# Substitutions in a minibinder against a Zavarzinia cyclic nucleotide-binding protein

A phenylalanine stood out from a largely helical face of the target, a cyclic nucleotide-binding protein from Zavarzinia. Beside it lay a patch of leucine, isoleucine and alanine with a charged rim. A 94-residue minibinder met this site through its first and third helices.

Target sequence: MSLSEDAATLAGVPLFQGVDPARLKLIAFAAERQTVPAGTLLVRQGEAGDAVYVVLSGEASALVDAADGSTIRVGGVPAGTLFGEVALLADVPRTATVKADTEVAVLRLDADLFFDLVQEFPGVGIAVMRELARRLDRSTALLRDRR

Starting binder: PPPSAARRRLLRRLRRRIFRFFLRLLNAGDGANPAAIFAEFPAEIIAELRRSPDISDEDVAAFRQRLREYLSFLELRLVFYPRARARRRRRRRR

A model of the two together, with the target as the first chain:
């Protein structure tokens, strides 16, 4: 798999919008590509977070274990999706399990690399803030609908 | 197991060092000569890989190949640096 192919996938990820091609290829160089079979747990709810992931291909599901022992699917995690950043940014355990529904390829950014990106790439830091703001806005809208 | 985990940690650390080096080069703009700077940097990286008991010759070769791929891209982008270096015409010898 070439750096050019991985960089092209990263260019489509909202987190990396505005990052120039030379820097995208450098990010792809530094990241670790992993391919996992269907059924693999990429992250597990409750575990310490040590990395962020970008889905390159395939589909995964976000699952949450409720207090009563049930497991709830809270959303899809398709190609182009960033996940795992909340645990690193908020310094909390993984908030959900991410399970591969198909064979999934990801780029894994360990914590040191992720924080290097946030510090060194102003656009990445802004994109992280925008993504968190969008999630907060969605949560607030759901609360208005429910009370 | 320890050998696999130690191997992964070392490779991640070295990729990050290369990332930070080239990011500084890219941020410095058009004044840098990566070929001159990189001549010393690869030797330091390779020496550290060889010191690890869990790193095979194949690991070293794969790491060098991945780095070469990035360097080939970078040289195409920075083609004008040879003209600036040629204008100075200084051999780096003593």

No binder was made or assayed; all structures and binding effects were computed. Each mutant was built from, and compared with, the best design so far, called the working design.

## Phe19Tyr + Asn27Trp

The predicted effect of Phe19Tyr + Asn27Trp on binding was strongly unfavorable. Binder Phe19 had rested among target Leu26, Ile27, Ala30, Leu113 and Leu117, while Asn27 had hydrogen-bonded to target Arg23. The mutant could not be docked reliably. A hydroxyl in a nonpolar pocket or a bulky indole at the rim could have been responsible.

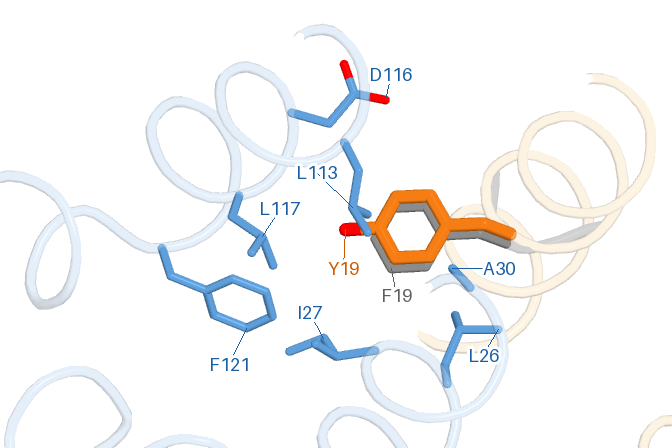
Phe19Tyr near target Leu26, Ile27, Leu113 and Leu117, with the old side chain gray, the new one orange and target residues blue. Here and below, any dashes link polar atoms that lie close in one sampled model; the text counts only contacts that most of the models share.

## Tyr70Val

Against the working design, Tyr70Val was predicted to give a better binder. On helix 3, tyrosine had touched target Leu3, Lys25 and Leu26; valine gave up Leu3 but gained Phe29. A compact nonpolar side chain apparently fitted better beside that ring, and the substitution was kept.

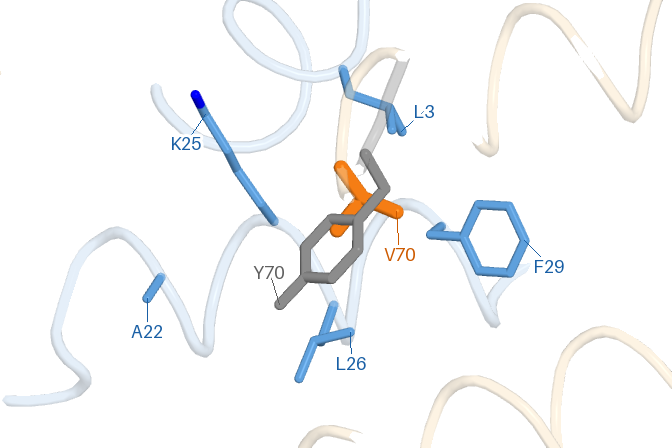
Tyr70Val with target Leu3, Lys25, Leu26 and Phe29.

## Asn27Pro + Leu67Ala

Carrying Asn27Pro + Leu67Ala, the binder was expected to attach far less firmly, and its position became uncertain. Proline could not replace the hydrogen bond to target Arg23 and may have distorted helix 1. Alanine removed most of a side chain that had leaned on target Phe29.

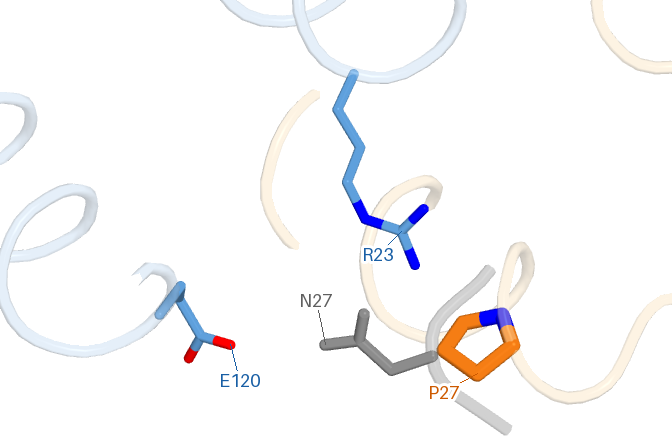
Asn27Pro with target Arg23 and Glu120.

## Arg12Met + Leu26Tyr

Arg12Met + Leu26Tyr had a severely adverse effect on modelled binding, leaving no dependable binding geometry. Methionine lacked the charge for Arg12's salt bridge to target Glu32. Binder Leu26 had sat against target Ala22 and Arg23, its backbone hydrogen-bonded to the latter, and tyrosine may have been too large there.

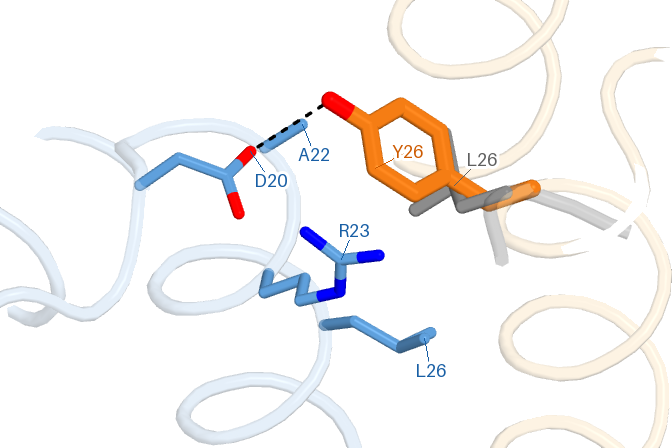
Leu26Tyr with target Asp20, Ala22, Arg23 and Leu26.

## Ile18Met + Leu67Lys

Ile18Met + Leu67Lys made a much poorer predicted binder. Both original side chains had touched target Phe29. Met18 still did, but Lys67 only grazed it, and binder Phe63 lost contact with it. Binder Glu69 also lost its hydrogen bond to the target Leu3 backbone. Gains elsewhere, including a salt bridge from binder Arg12 to target Asp110, seemingly could not offset the looser packing of helix 3.

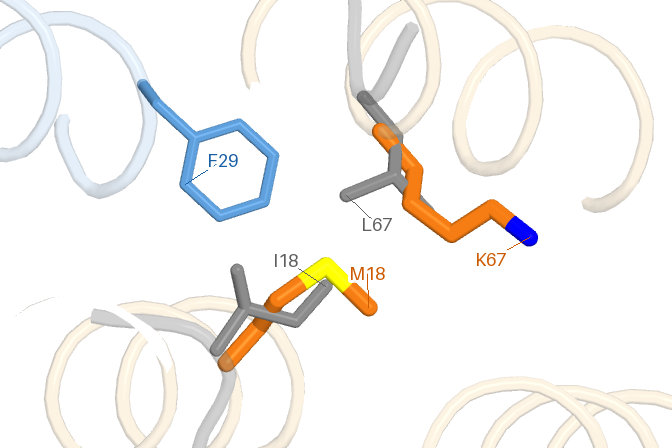
Ile18Met + Leu67Lys with target Phe29.

## Ile18Val + Leu23Met

With Ile18Val + Leu23Met, the binder was expected to hold more firmly. Val18 preserved the contact with target Phe29. Flexible Met23 retained leucine's contacts with target Arg23, Glu120 and Phe121 and also reached target Leu26. Binder Asn27 gained a hydrogen bond to Glu120, although a salt bridge from binder Arg66 to target Asp6 was among the losses. Better filling of the patch was a plausible cause, but neither substitution was tested alone. Both were carried forward.

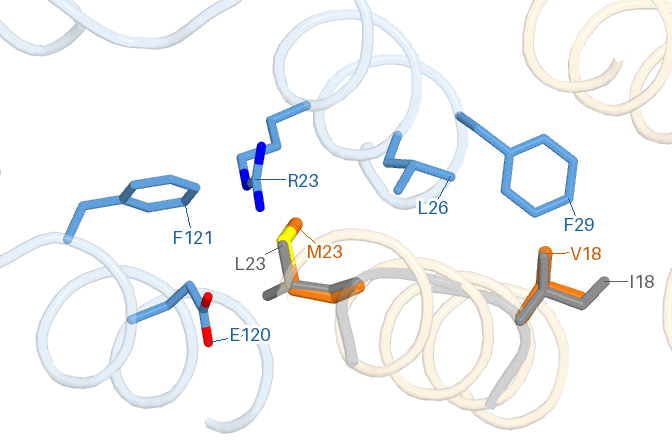
Ile18Val + Leu23Met with target Arg23, Leu26, Phe29, Glu120 and Phe121.

## Glu69Phe

The computed effect of Glu69Phe on binding was unfavorable. Glutamate had both touched target Leu3 and hydrogen-bonded to its backbone. Phenylalanine kept only the packing, suggesting that the polar interaction was worth more than added hydrophobic surface.

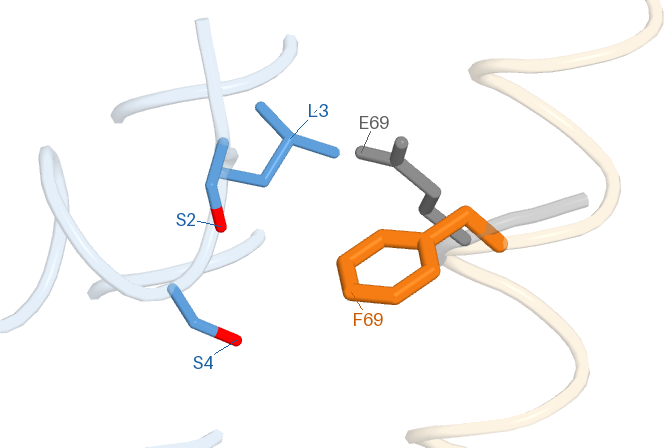
Glu69Phe with target Ser2, Leu3 and Ser4.

## Arg15Ile + Arg16Gln

Relative to the working design, Arg15Ile + Arg16Gln was predicted to bind far worse, and it had no trustworthy placement. Binder Arg15 had lain against target Phe29 and Ala30; Arg16 had touched Asp112 and Leu113 and paired with Asp116. The substitutions shortened both side chains and removed their charges, effects that could not be separated.

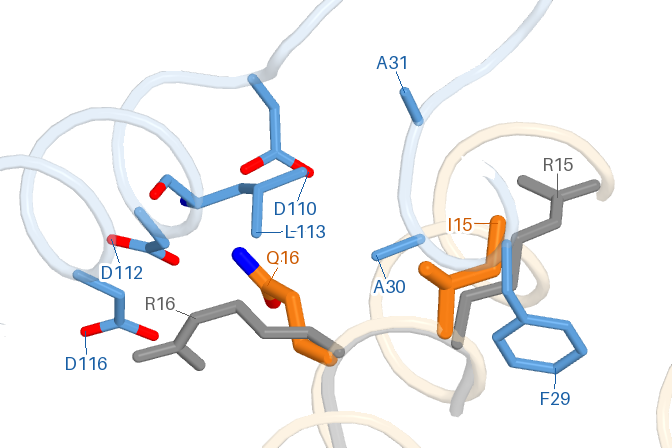
Arg15Ile + Arg16Gln, laid onto the working design's pose, with target Phe29, Ala30, Asp112, Leu113 and Asp116.

## Arg16His + Leu67Phe

Bearing Arg16His + Leu67Phe, the binder was expected to attach much more weakly. His16 still touched target Asp112 and Leu113, with a hydrogen bond replacing the salt bridge to Asp116. Phe67 scarcely met target Phe29. The resemblance to Lys67 suggested that leucine's shape mattered, although histidine may have contributed.

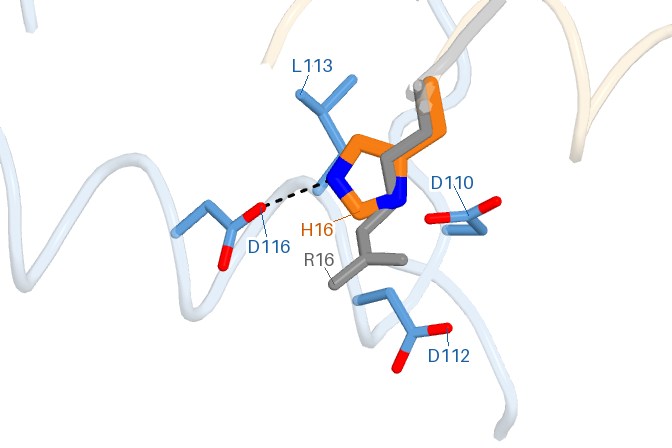
Arg16His with target Asp110, Asp112, Leu113 and Asp116.

## Phe73Val + Arg77His

Phe73Val + Arg77His had essentially no effect on predicted binding and was not adopted. Val73 kept target Ala22 and Lys25 but lost Pro21. His77 made no lasting contact where arginine had paired with target Asp20, and the salt bridge from binder Arg16 to target Asp116 also disappeared. These interactions appeared to contribute little.

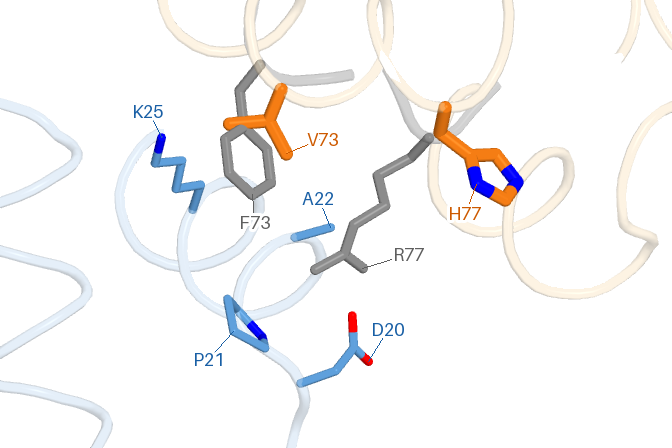
Phe73Val + Arg77His with target Asp20, Pro21, Ala22 and Lys25.

## Arg16Lys + Asn27Phe

Arg16Lys + Asn27Phe yielded a far poorer binder in the calculations. Lys16 left target Leu113 and Asp116 to form salt bridges with Asp110 and Asp112. Phe27 rested on target Arg23 but could not reproduce asparagine's hydrogen bonds to Arg23 and Glu120. Conserving charge was therefore insufficient, perhaps because packing and hydrogen bonds were lost.

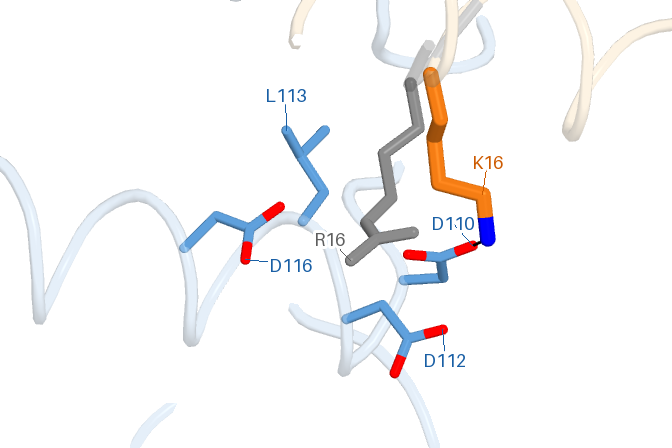
Arg16Lys with target Asp110, Asp112, Leu113 and Asp116.

## Phe19Leu + Arg66Leu

Carrying Phe19Leu + Arg66Leu, the binder was predicted to hold far less firmly, and no convincing complex emerged. Leucine may have underfilled the nonpolar pocket occupied by Phe19. Binder Arg66 had packed against target Leu3 and Phe29 and hydrogen-bonded to the Ala28 backbone, a bond unavailable to a leucine side chain.

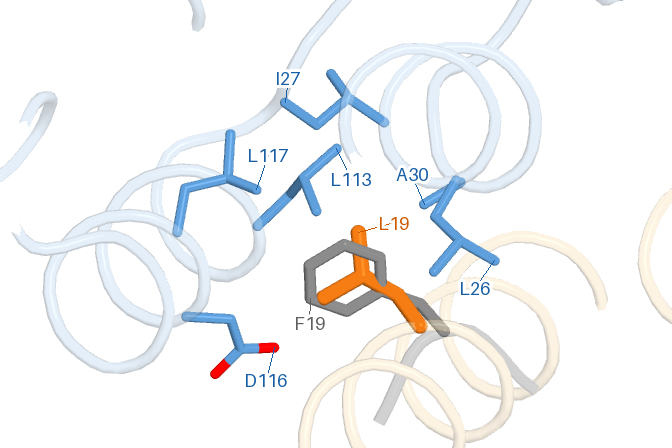
Phe19Leu with target Leu26, Ile27, Ala30, Leu113 and Leu117.

## Arg66Met + Glu69Lys

The modelled effect of Arg66Met + Glu69Lys on binding was strongly unfavorable. Met66 retained target Phe29 but lost Leu3 and the bond to Ala28. Lys69 made no persistent contact, and binder Phe63 slipped off Phe29. Helix 3 had thus lost its hydrogen bonds to the target backbone, a likely reason for the decline.

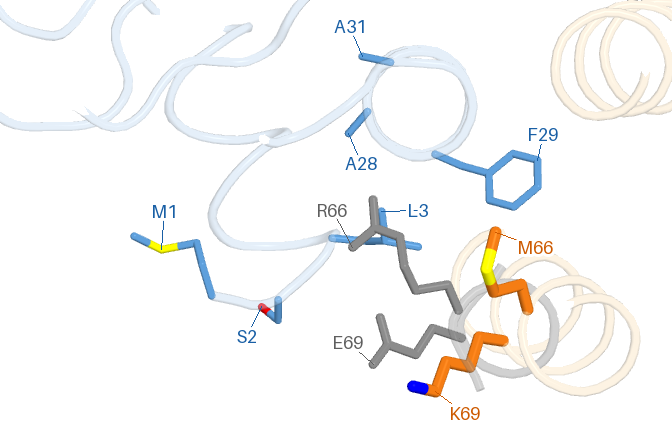
Arg66Met + Glu69Lys with target Ser2, Leu3, Ala28 and Phe29.

## Arg16Leu + Ala62Asp

Against the working design, Arg16Leu + Ala62Asp was predicted to improve binding. Leu16 gave up the salt bridge to target Asp116 but stayed against Asp112 and Leu113, suggesting that nonpolar packing sufficed here. Binder position 62 had no steady target contact before or after, and binder Leu26 lost target Ala22. The contacts did not explain the gain, and both substitutions were kept.

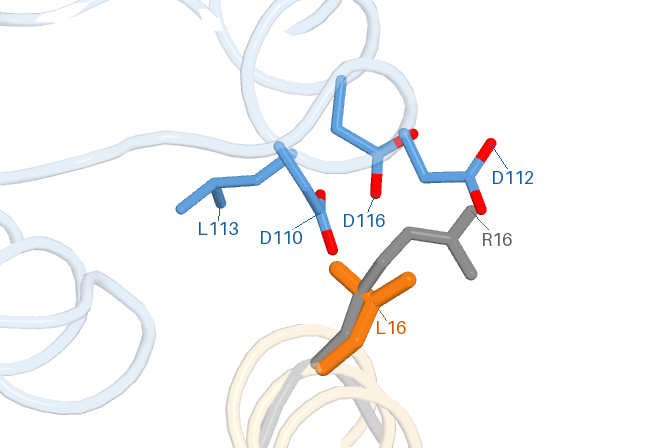
Arg16Leu with target Asp110, Asp112, Leu113 and Asp116.

## Phe73His

With Phe73His, the binder was expected to attach about as firmly as before. Like valine earlier, histidine kept target Ala22 and Lys25 and lost Pro21, again suggesting a tolerant position. The working design retained phenylalanine.

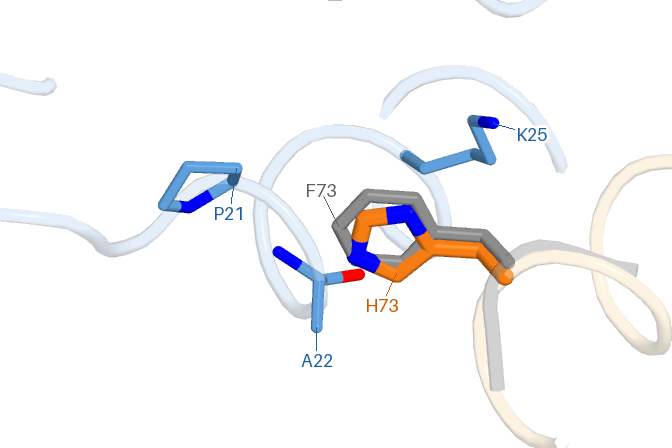
Phe73His with target Pro21, Ala22 and Lys25.

## The final design

The best design combined Arg16Leu + Ile18Val + Leu23Met + Ala62Asp + Tyr70Val. It was predicted to bind far better than the starting binder, with a confidently modelled interface.

Final binder: PPPSAARRRLLRRLRLRVFRFFMRLLNAGDGANPAAIFAEFPAEIIAELRRSPDISDEDVADFRQRLREVLSFLELRLVFYPRARARRRRRRRR

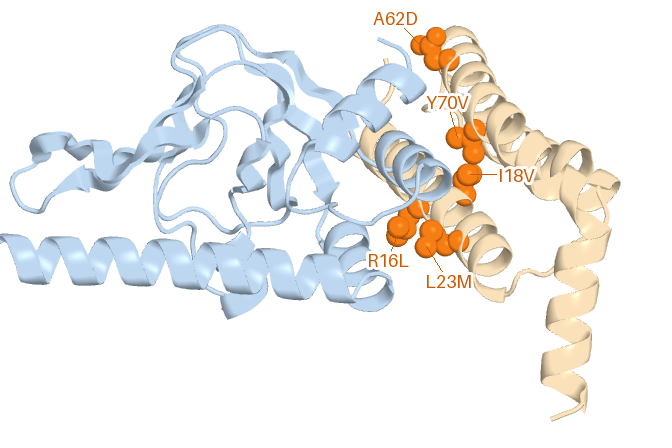
The final complex, with the target pale blue, the binder pale orange and side chains differing from the start shown as orange spheres.

## What the predictions favored

The predictions favored a close nonpolar enclosure of target Phe29 by binder Val18, Phe63, Leu67 and Val70, assisted by the long side chains of Arg15 and Arg66. In the adjoining patch, they favored phenylalanine at binder position 19, flanked by leucine at 16 and methionine at 23. Around this core, they favored polar side chains: Arg66 and Glu69 bonding to the target backbone, and Asn27 bonding to target Arg23 and Glu120. Binder positions 73 and 77 appeared tolerant, and the salt bridge from position 16 dispensable.

The changes to avoid were replacing Phe19 or Leu67, placing bulky rings at binder positions 26 or 27, and removing those hydrogen bonds. Only the warning about Glu69 rested on a single substitution; the others were inferred from paired ones.